# Substitutions at a histidine- and arginine-rich face of a LysR-type regulator

## The site and the starting design

The target was a LysR family transcriptional regulator from the Terrabacteria group, a family that binds DNA through a winged helix-turn-helix domain. The face studied here sets a mixed chemical problem. Its hydrophobic residues, M18, I36, F48 and I55, lie among the basic side chains R34 and R50 and the histidines H37, H53 and H54. Along one edge, T28, Q29, P30 and T31 offer polar groups beside a proline. A binder must therefore bury apolar surface without leaving charged or polar groups unpaired.

Target sequence: MELRVLRYFLAIAREENMTKAASVLHLTQPTLSRQIHQLEQELGTTLFIRNGHHIFLTASGMRLKQRAQDLVELADRTEAERGNHCWGNFPRDW

The starting design was a 91-residue minibinder.

Starting design: SSVREIFEEFMTERAPELLEKAPGGGEPTEEAEEAADMGVEAIENEDESLLGWTIDFIENIGESGEPNALADLEFILSRMRKAYIKFLARQ

Co-folded model of the target and the binder:
Amino acid sequence: MELRVLRYFLAIAREENMTKAASVLHLTQPTLSRQIHQLEQELGTTLFIRNGHHIFLTASGMRLKQRAQDLVELADRTEAERGNHCWGNFPRDW
Amino acid sequence: SSVREIFEEFMTERAPELLEKAPGGGEPTEEAEEAADMGVEAIENEDESLLGWTIDFIENIGESGEPNALADLEFILSRMRKAYIKFLARQ
Repeated sequence: MELRVLRYFLAIAREENMTKAASVLHLTQPTLSRQIHQLEQELGTTLFIRNGHHIFLTASGMRLKQRAQDLVELADRTEAERGNHCWGNFPRDW
Repeated sequence: SSVREIFEEFMTERAPELLEKAPGGGEPTEEAEEAADMGVEAIENEDESLLGWTIDFIENIGESGEPNALADLEFILSRMRKAYIKFLARQ
């Protein structure tokens, strides 16, 4: 499970539209769909419900969203701290 | 339920409507080739979830109004129908 794929997942959750998410990510929709399908297989659960032109998170998708947001934020913070050598306190148990 | 049920229902109930309204012209896009590969894989592996993602994309093309939508749809569906016939022959 790569951080890149979690960013894809979060983009879909934010846009609530596969076409818009793919456009923002500069991917084709089939490529994005395949990446999310692979993530769902790795986790053994479905993350989205598709209903016409709308896409929504499942209960598992909601839980993943919170964890993915935390992971992406930590990664972004670590990158910024590396550039200016600022090492604040991290959450201890992640 | 199954790849057979999902695909047959889609091809019978939904695909004719998409093909009827889609604008014609042009050549299939690279995106259509990617989608066809994805749909063929879903059928060959009996992967209902991947088939669902494929059908979602096909519906988006059919409702897009893009000039080469019909070319894309025909390319994807032809590839998937061929894969489906092979799938049935293995049953």

Two binder helices carried its interface. On helix 2, E31 and E34 contacted T28 and P30 of the target and hydrogen-bonded nearby, M38 lay against P30, S33 and R34, and E41 formed a salt bridge with R34. D47, in the following loop, and S49, at the start of helix 3, both hydrogen-bonded to H37. Further along helix 3, L50 touched H37, W53 filled the hydrophobic centre, D56 and N60 hydrogen-bonded to Q29, F57 covered Q29 and P30, and E63 met H53.

The structures and the outcomes below were all computed by models; none was measured. Each variant was compared with the template, the best design found up to that point.

## 1. L to I at position 50

L to I at position 50 was expected to weaken the complex with the target severely, and the template was retained. Binder residue 50 sits on helix 3 against H37 of the target, and isoleucine kept that contact. The neighbouring W53, however, lost its contacts with I36 and H37, while the backbone of G52 in the binder gained a hydrogen bond to R50. The two side chains are equally apolar and similar in size, so the difference in shape may have disturbed the tryptophan.

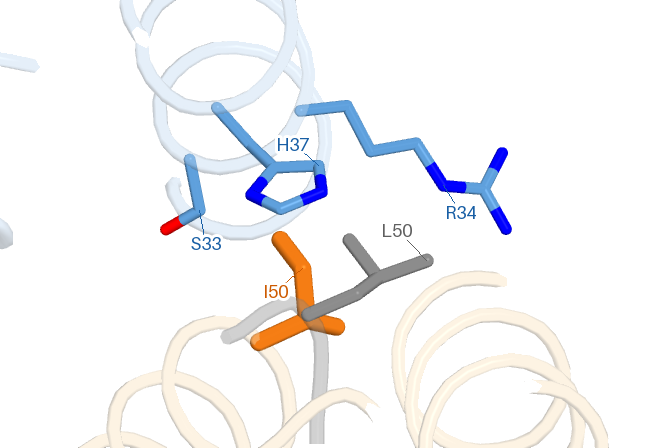
Close-up of L to I at position 50 near target residues S33, R34 and H37, with the old side chain in gray, the new one in orange and the target in blue. Throughout, dashed lines are the polar contacts of just the one model drawn; a bond that most other predictions lack is treated as absent in the text.

## 2. F to Y at position 57

With F to Y at position 57 in the binder, predicted affinity for the target rose, and the variant became the template. Residue 57 lies on helix 3 over Q29 and P30, and tyrosine kept both contacts. E31 of the binder lost its hydrogen bond to the backbone of Q29. A plausible reason for the gain is that tyrosine keeps the aromatic ring against the proline while its hydroxyl suits the polar surroundings, although no new hydrogen bond was modelled.

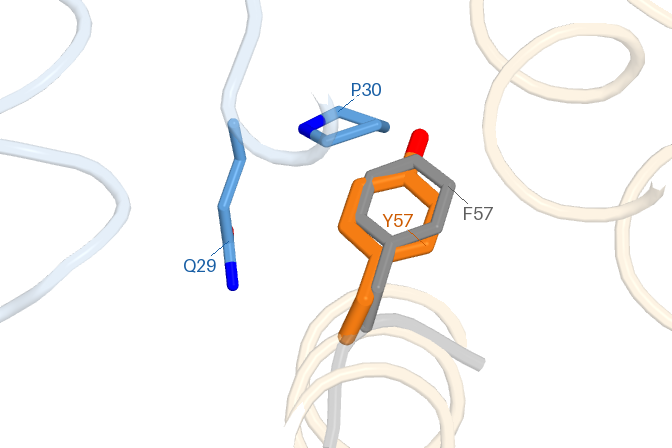
Close-up of F to Y at position 57 with target residues Q29 and P30.

## 3. E to H at position 31 and D to E at position 56

Relative to the template, predicted binding deteriorated greatly with E to H at position 31 and D to E at position 56, and the variant was dropped. On helix 2, E31 had touched T28 and P30; histidine kept only T28. On helix 3, D56 had hydrogen-bonded to Q29 and lain against R50; glutamate kept R50, lost Q29 and moved against M18. W53 also lost I55. A carboxylate beside the apolar M18 is probably a poor match, but the two substitutions cannot be separated.

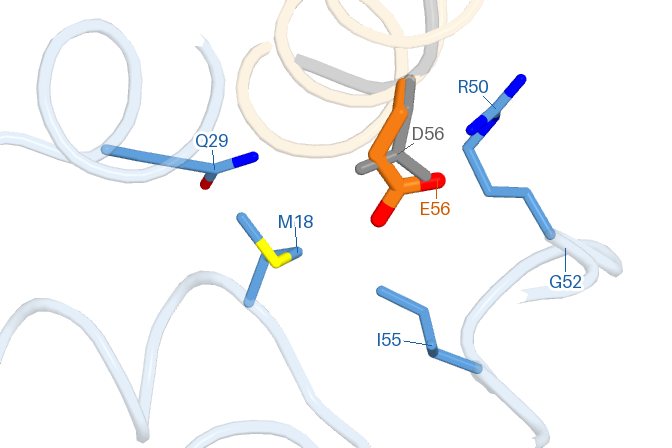
Close-up of D to E at position 56 with target residues M18, Q29, R50, G52 and I55.

## 4. M to R at position 38 and N to T at position 60

M to R at position 38 with N to T at position 60 was expected to weaken the complex with the target severely, and the template stood. M38 had covered P30, S33 and R34 from helix 2, and N60 had hydrogen-bonded to Q29 from helix 3. The model could not place this variant reliably, so its new contacts cannot be read. Arginine would bring a positive charge towards the target's own R34, which may have contributed.

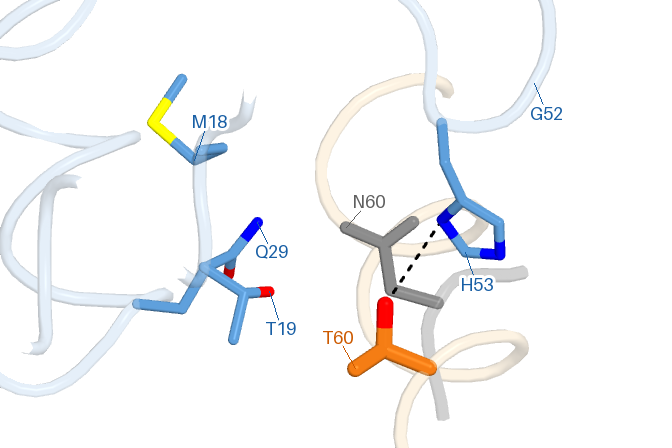
Close-up of N to T at position 60 with target residues M18, T19, Q29, G52 and H53.

## 5. E to D at position 31 and N to D at position 60

With E to D at position 31 and N to D at position 60, predicted affinity for the target fell sharply, and the variant was not kept. D31 touched T28 but no longer P30. D60 exchanged the hydrogen bond to Q29 for one to T19. D56 of the binder gained a salt bridge with R50, while W53 lost H37. The shorter aspartate at position 31 probably reached less of the target, but that small loss hardly accounts for so large a drop.

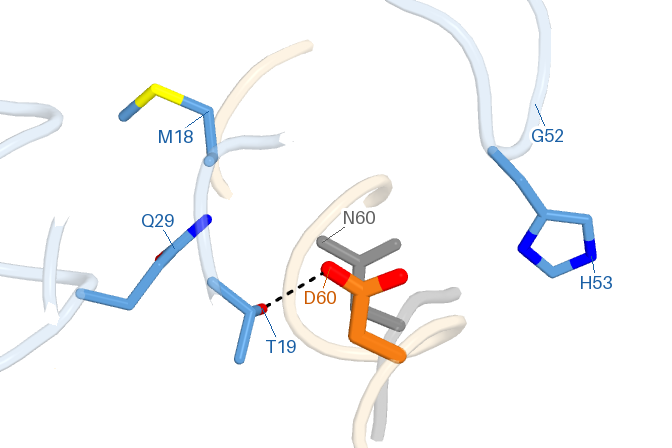
Close-up of N to D at position 60 with target residues M18, T19, Q29, G52 and H53.

## 6. A to G at position 35 and D to F at position 56

Relative to the template, predicted binding improved with A to G at position 35 and D to F at position 56, and the variant became the new template. Residue 35, on helix 2, made only marginal contact with P30 before and after. At position 56, the hydrogen bond to Q29 was given up, and phenylalanine lay against M18, R50, H53, H54 and I55. Elsewhere in the binder, E31 regained its hydrogen bond to the backbone of Q29, W53 reached E40 and E59 reached G52, while N60 lost its hydrogen bond to Q29. The large aromatic side chain probably suited this partly apolar, histidine-lined surface better than a small acid, though glycine's share remains unknown.

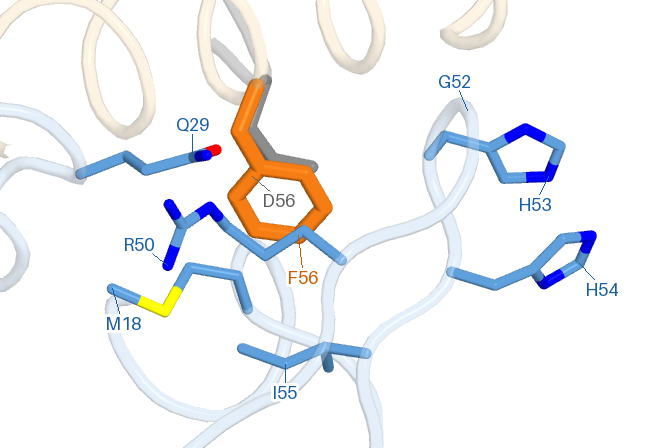
Close-up of D to F at position 56 with target residues M18, Q29, R50, G52, H53, H54 and I55.

## 7. S to Y at position 49 and F to D at position 56

S to Y at position 49 with F to D at position 56 was expected to weaken the complex with the target severely, and the template was retained. S49 had hydrogen-bonded to H37, and F56 had covered the surface from M18 to I55. No dependable arrangement was predicted for the variant. Losing the broad apolar contact of F56 may have been costly, but the bulkier tyrosine at position 49 could equally have contributed.

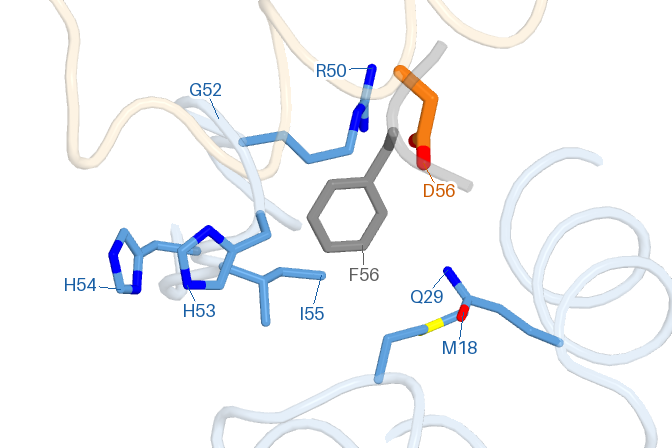
Close-up of F to D at position 56, laid onto the earlier design's pose, with target residues M18, Q29, R50, G52, H53, H54 and I55.

## 8. E to N at position 63

With E to N at position 63 in the binder, predicted affinity for the target held about level, and the template was left as it was. E63, late on helix 3, lay against H53 of the target. Asparagine kept that contact and added a hydrogen bond to the same histidine. The new bond may have offset the loss of a negative charge beside a residue that can become positively charged.

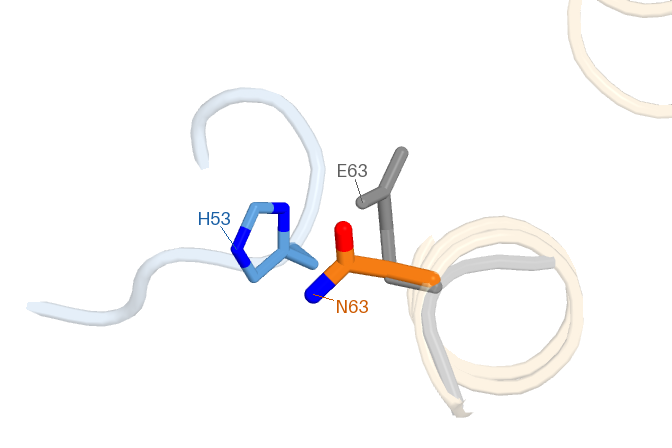
Close-up of E to N at position 63 with target residue H53.

## 9. M to I at position 38 and E to D at position 63

Relative to the template, predicted binding deteriorated with M to I at position 38 and E to D at position 63, and the variant was set aside. I38 kept P30 and R34 but lost S33, and D63 had only slight contact with H53. The binder's E34 gained a hydrogen bond to the backbone of T31 but no longer lay against T28. N60 gained a hydrogen bond to Q29, E31 lost its own to that residue's backbone, and E59 lost G52. Both new side chains are shorter, which probably reduced their reach.

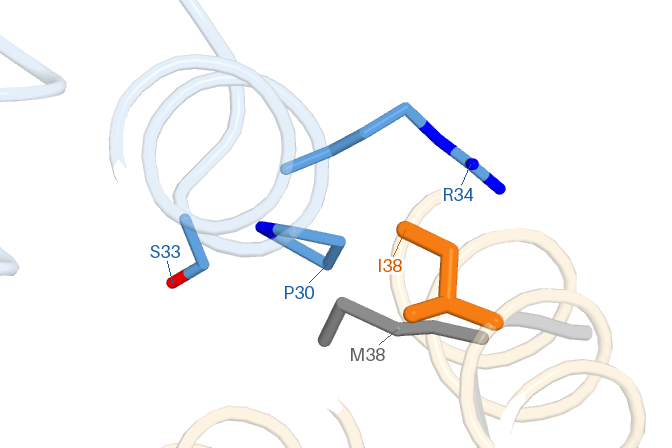
Close-up of M to I at position 38 with target residues P30, S33 and R34.

## 10. L to Y at position 50 and N to T at position 60

L to Y at position 50 with N to T at position 60 was expected to weaken the complex with the target severely, and the template stood. L50 had rested against H37, and N60 against Q29 and H53. The variant's placement was too uncertain for its contacts to be compared. Tyrosine is considerably larger than leucine and may not have fitted beside H37, but threonine was changed in at the same time.

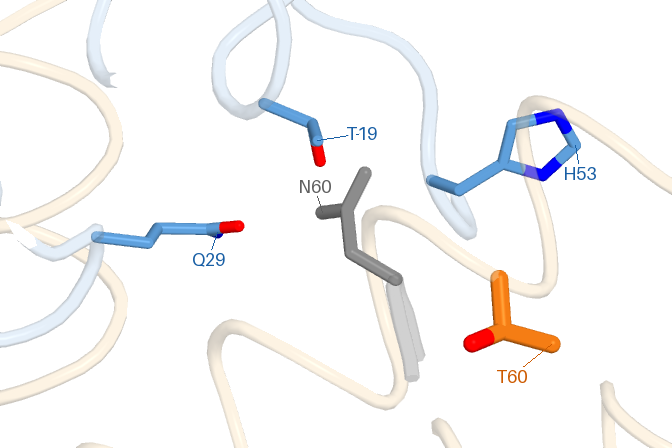
Close-up of N to T at position 60, laid onto the earlier design's pose, with target residues T19, Q29 and H53.

## 11. D to E at position 47 and S to A at position 49

With D to E at position 47 and S to A at position 49, predicted affinity for the target fell sharply, and the variant was not kept. Both original side chains had hydrogen-bonded to H37 of the target. The predicted pose was unreliable, so it is unknown whether E47 preserved its bond. Alanine's side chain cannot form one, which offers a partial explanation.

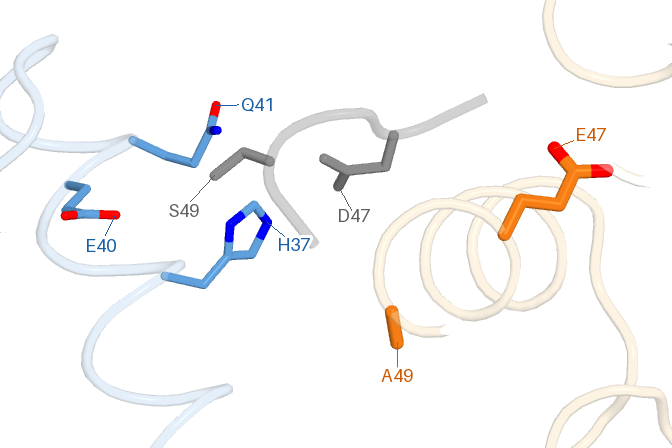
Close-up of D to E at position 47 and S to A at position 49, laid onto the earlier design's pose, with target residues H37, E40 and Q41.

## 12. E to G at position 59

Relative to the template, predicted binding deteriorated greatly with E to G at position 59, and the variant was dropped. E59 had lain against G52 and H53 of the target from helix 3. Glycine has no side chain with which to replace those contacts, and the model gave no trustworthy pose. The loss of both bulk and negative charge beside H53 probably mattered, and here no second substitution obscures the result.

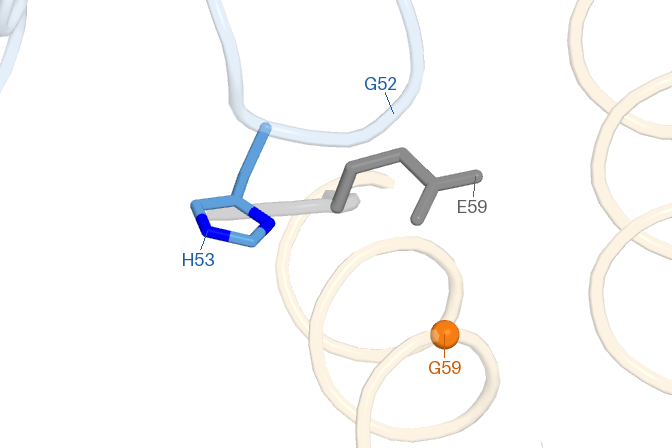
Close-up of E to G at position 59, laid onto the earlier design's pose, with target residues G52 and H53.

## 13. L to H at position 50 and W to H at position 53

L to H at position 50 with W to H at position 53 was expected to weaken the complex with the target severely, and the template was retained. W53 had been the most extensively engaged binder residue, touching M18, S33, I36, H37, E40, F48, R50 and I55 and hydrogen-bonding to E40. L50 had touched H37. The variant could not be positioned with confidence. Histidine is smaller and more polar than tryptophan, so it probably filled the apolar centre poorly.

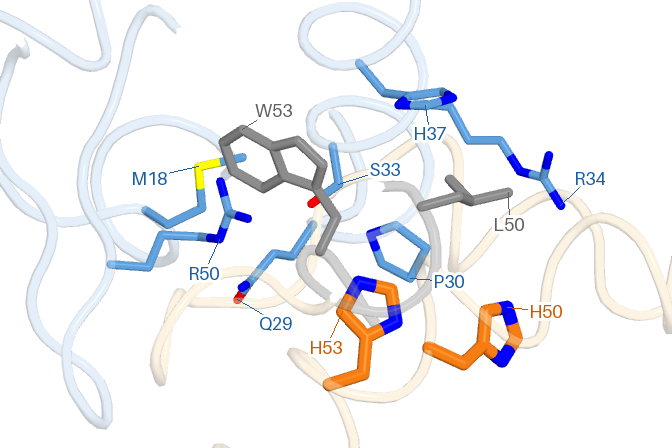
Close-up of W to H at position 53 and L to H at position 50, laid onto the earlier design's pose, with target residues M18, Q29, P30, S33, R34, H37 and R50.

## 14. F to Q at position 56 and E to Q at position 59

With F to Q at position 56 and E to Q at position 59, predicted affinity for the target fell sharply, and the variant was not kept. Q56 retained only R50 of the five residues that F56 had covered, and Q59 had little more than a marginal contact with G52. The binder's N60 and E63 gained hydrogen bonds to Q29 and H53 respectively, but N60 no longer lay against either residue and W53 lost its packing on E40. The polar glutamine probably could not replace the phenylalanine's apolar coverage.

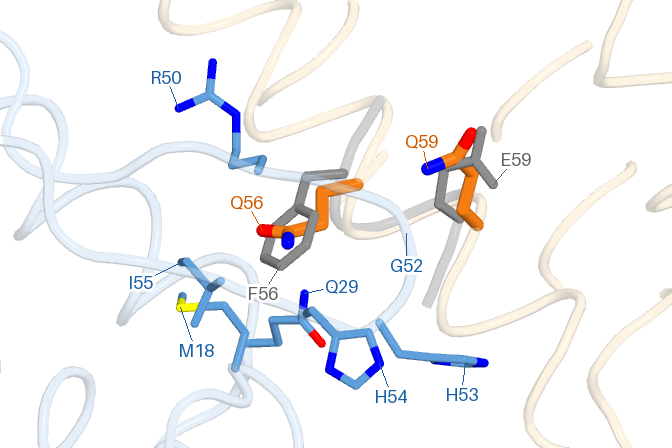
Close-up of F to Q at position 56 and E to Q at position 59 with target residues M18, Q29, R50, G52, H53, H54 and I55.

## 15. L to Q at position 50

Relative to the template, predicted binding deteriorated with L to Q at position 50, and the variant was set aside. Glutamine still lay against H37. F56 of the binder gained G52, while E59 lost H53. Glutamine's greater polarity may have suited the site less well, but the modest changes in contact do not settle the matter.

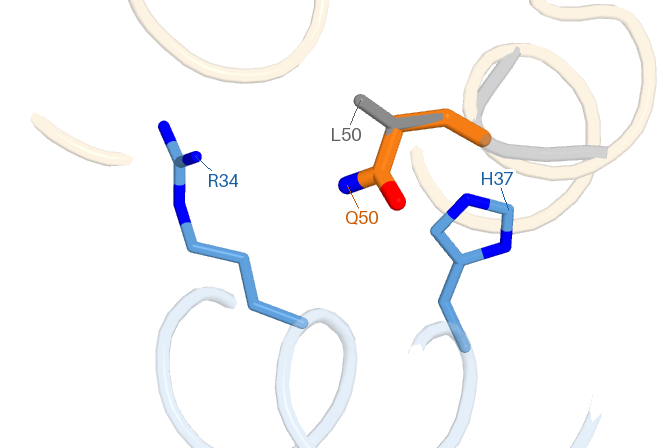
Close-up of L to Q at position 50 with target residues R34 and H37.

## 16. D to E at position 37 and N to L at position 60

D to E at position 37 with N to L at position 60 was expected to weaken the complex with the target severely, and the template stood. D37, on helix 2, had scarcely met R34, whereas N60 had lain against Q29 and H53. No pose could be trusted. Leucine cannot offer the polar amide that asparagine presented to Q29, a possible but unisolated cause.

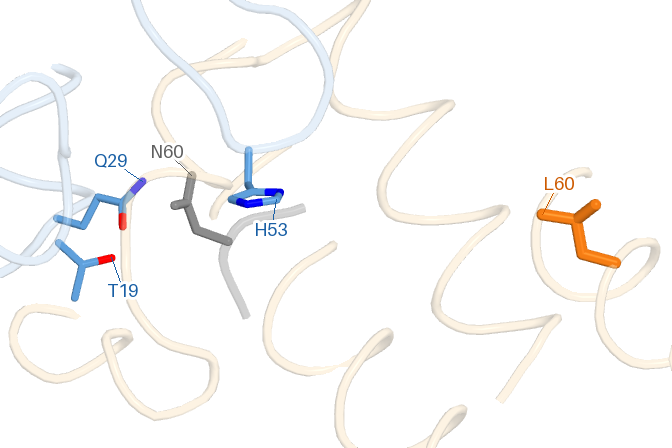
Close-up of N to L at position 60, laid onto the earlier design's pose, with target residues T19, Q29 and H53.

## 17. S to T at position 49 and N to M at position 60

With S to T at position 49 and N to M at position 60, predicted affinity for the target fell, and the variant was not kept. T49 preserved the hydrogen bond to H37 and added one to Q41, and M60 still touched Q29 and H53. F56 gained G52, but E59 lost H53. These contacts do not explain the decline; the exchange of a polar for an apolar side chain at position 60 is one possible factor.

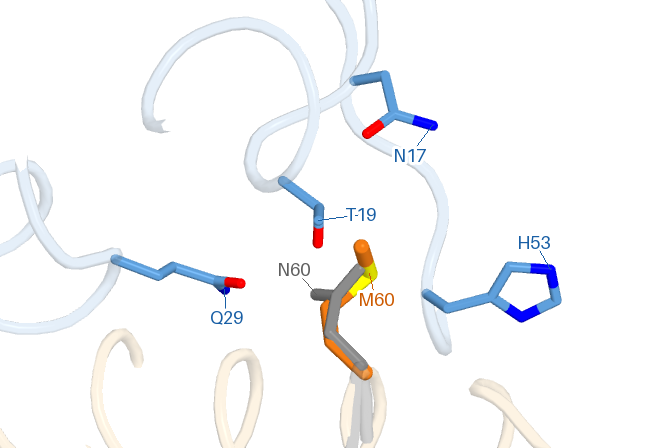
Close-up of N to M at position 60 with target residues N17, T19, Q29 and H53.

## 18. D to F at position 47

Relative to the template, predicted binding deteriorated greatly with D to F at position 47, and the variant was dropped. D47 had hydrogen-bonded to H37 of the target from the loop before helix 3. Phenylalanine's side chain has neither the charge nor the polar group needed for that interaction, which probably explains part of the loss. The model found no reliable pose.

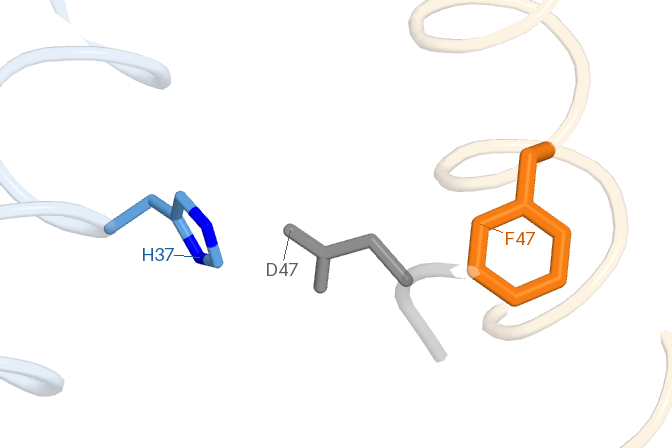
Close-up of D to F at position 47, laid onto the earlier design's pose, with target residue H37.

## The final design

The best design overall was the template established by the sixth variant, which combined F to Y at position 57 with A to G at position 35 and D to F at position 56. It was predicted to bind far better than the starting design, with a confidently modelled interface.

Final design: SSVREIFEEFMTERAPELLEKAPGGGEPTEEAEEGADMGVEAIENEDESLLGWTIFYIENIGESGEPNALADLEFILSRMRKAYIKFLARQ

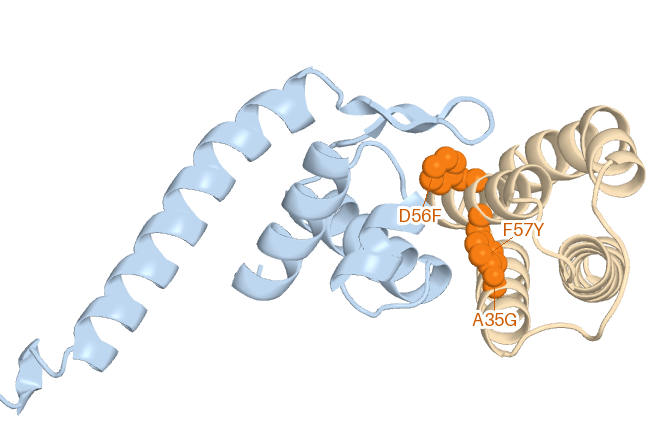
The whole final complex, with the target in pale blue, the binder in pale orange and the side chains that differ from the start shown as orange spheres.

## What this target wants from a binder

The predictions favoured a binder that covers the hydrophobic centre with large aromatic side chains and surrounds it with well-placed polar and acidic ones. W53 made the broadest contact, and its only replacement, histidine, failed alongside a change at position 50. At position 56, phenylalanine accompanied a gain, while variants carrying aspartate, glutamate or glutamine there fared much worse; each result involved a second substitution. Tyrosine at position 57 was favoured over phenylalanine on its own evidence, against Q29 and P30.

Leucine was the best residue tried at position 50. Isoleucine and glutamine each lowered predicted binding alone, so neither apolar character nor contact with H37 was sufficient. Around H37, the predictions favoured aspartate at position 47, where phenylalanine alone was strongly unfavourable, and serine at position 49, although every change to that serine came with another. Glutamate at position 59 was clearly preferred to glycine beside G52 and H53, whereas position 63 tolerated asparagine.

The evidence was less direct elsewhere. Glutamate at position 31, methionine at position 38 and asparagine at position 60 outperformed every alternative tried, but always in paired substitutions. The predictions therefore advise against shortening or recharging the helix 2 contacts near P30 and R34, removing the acid facing H37, or trading the aromatic cover over M18 and I55 for a small or polar side chain.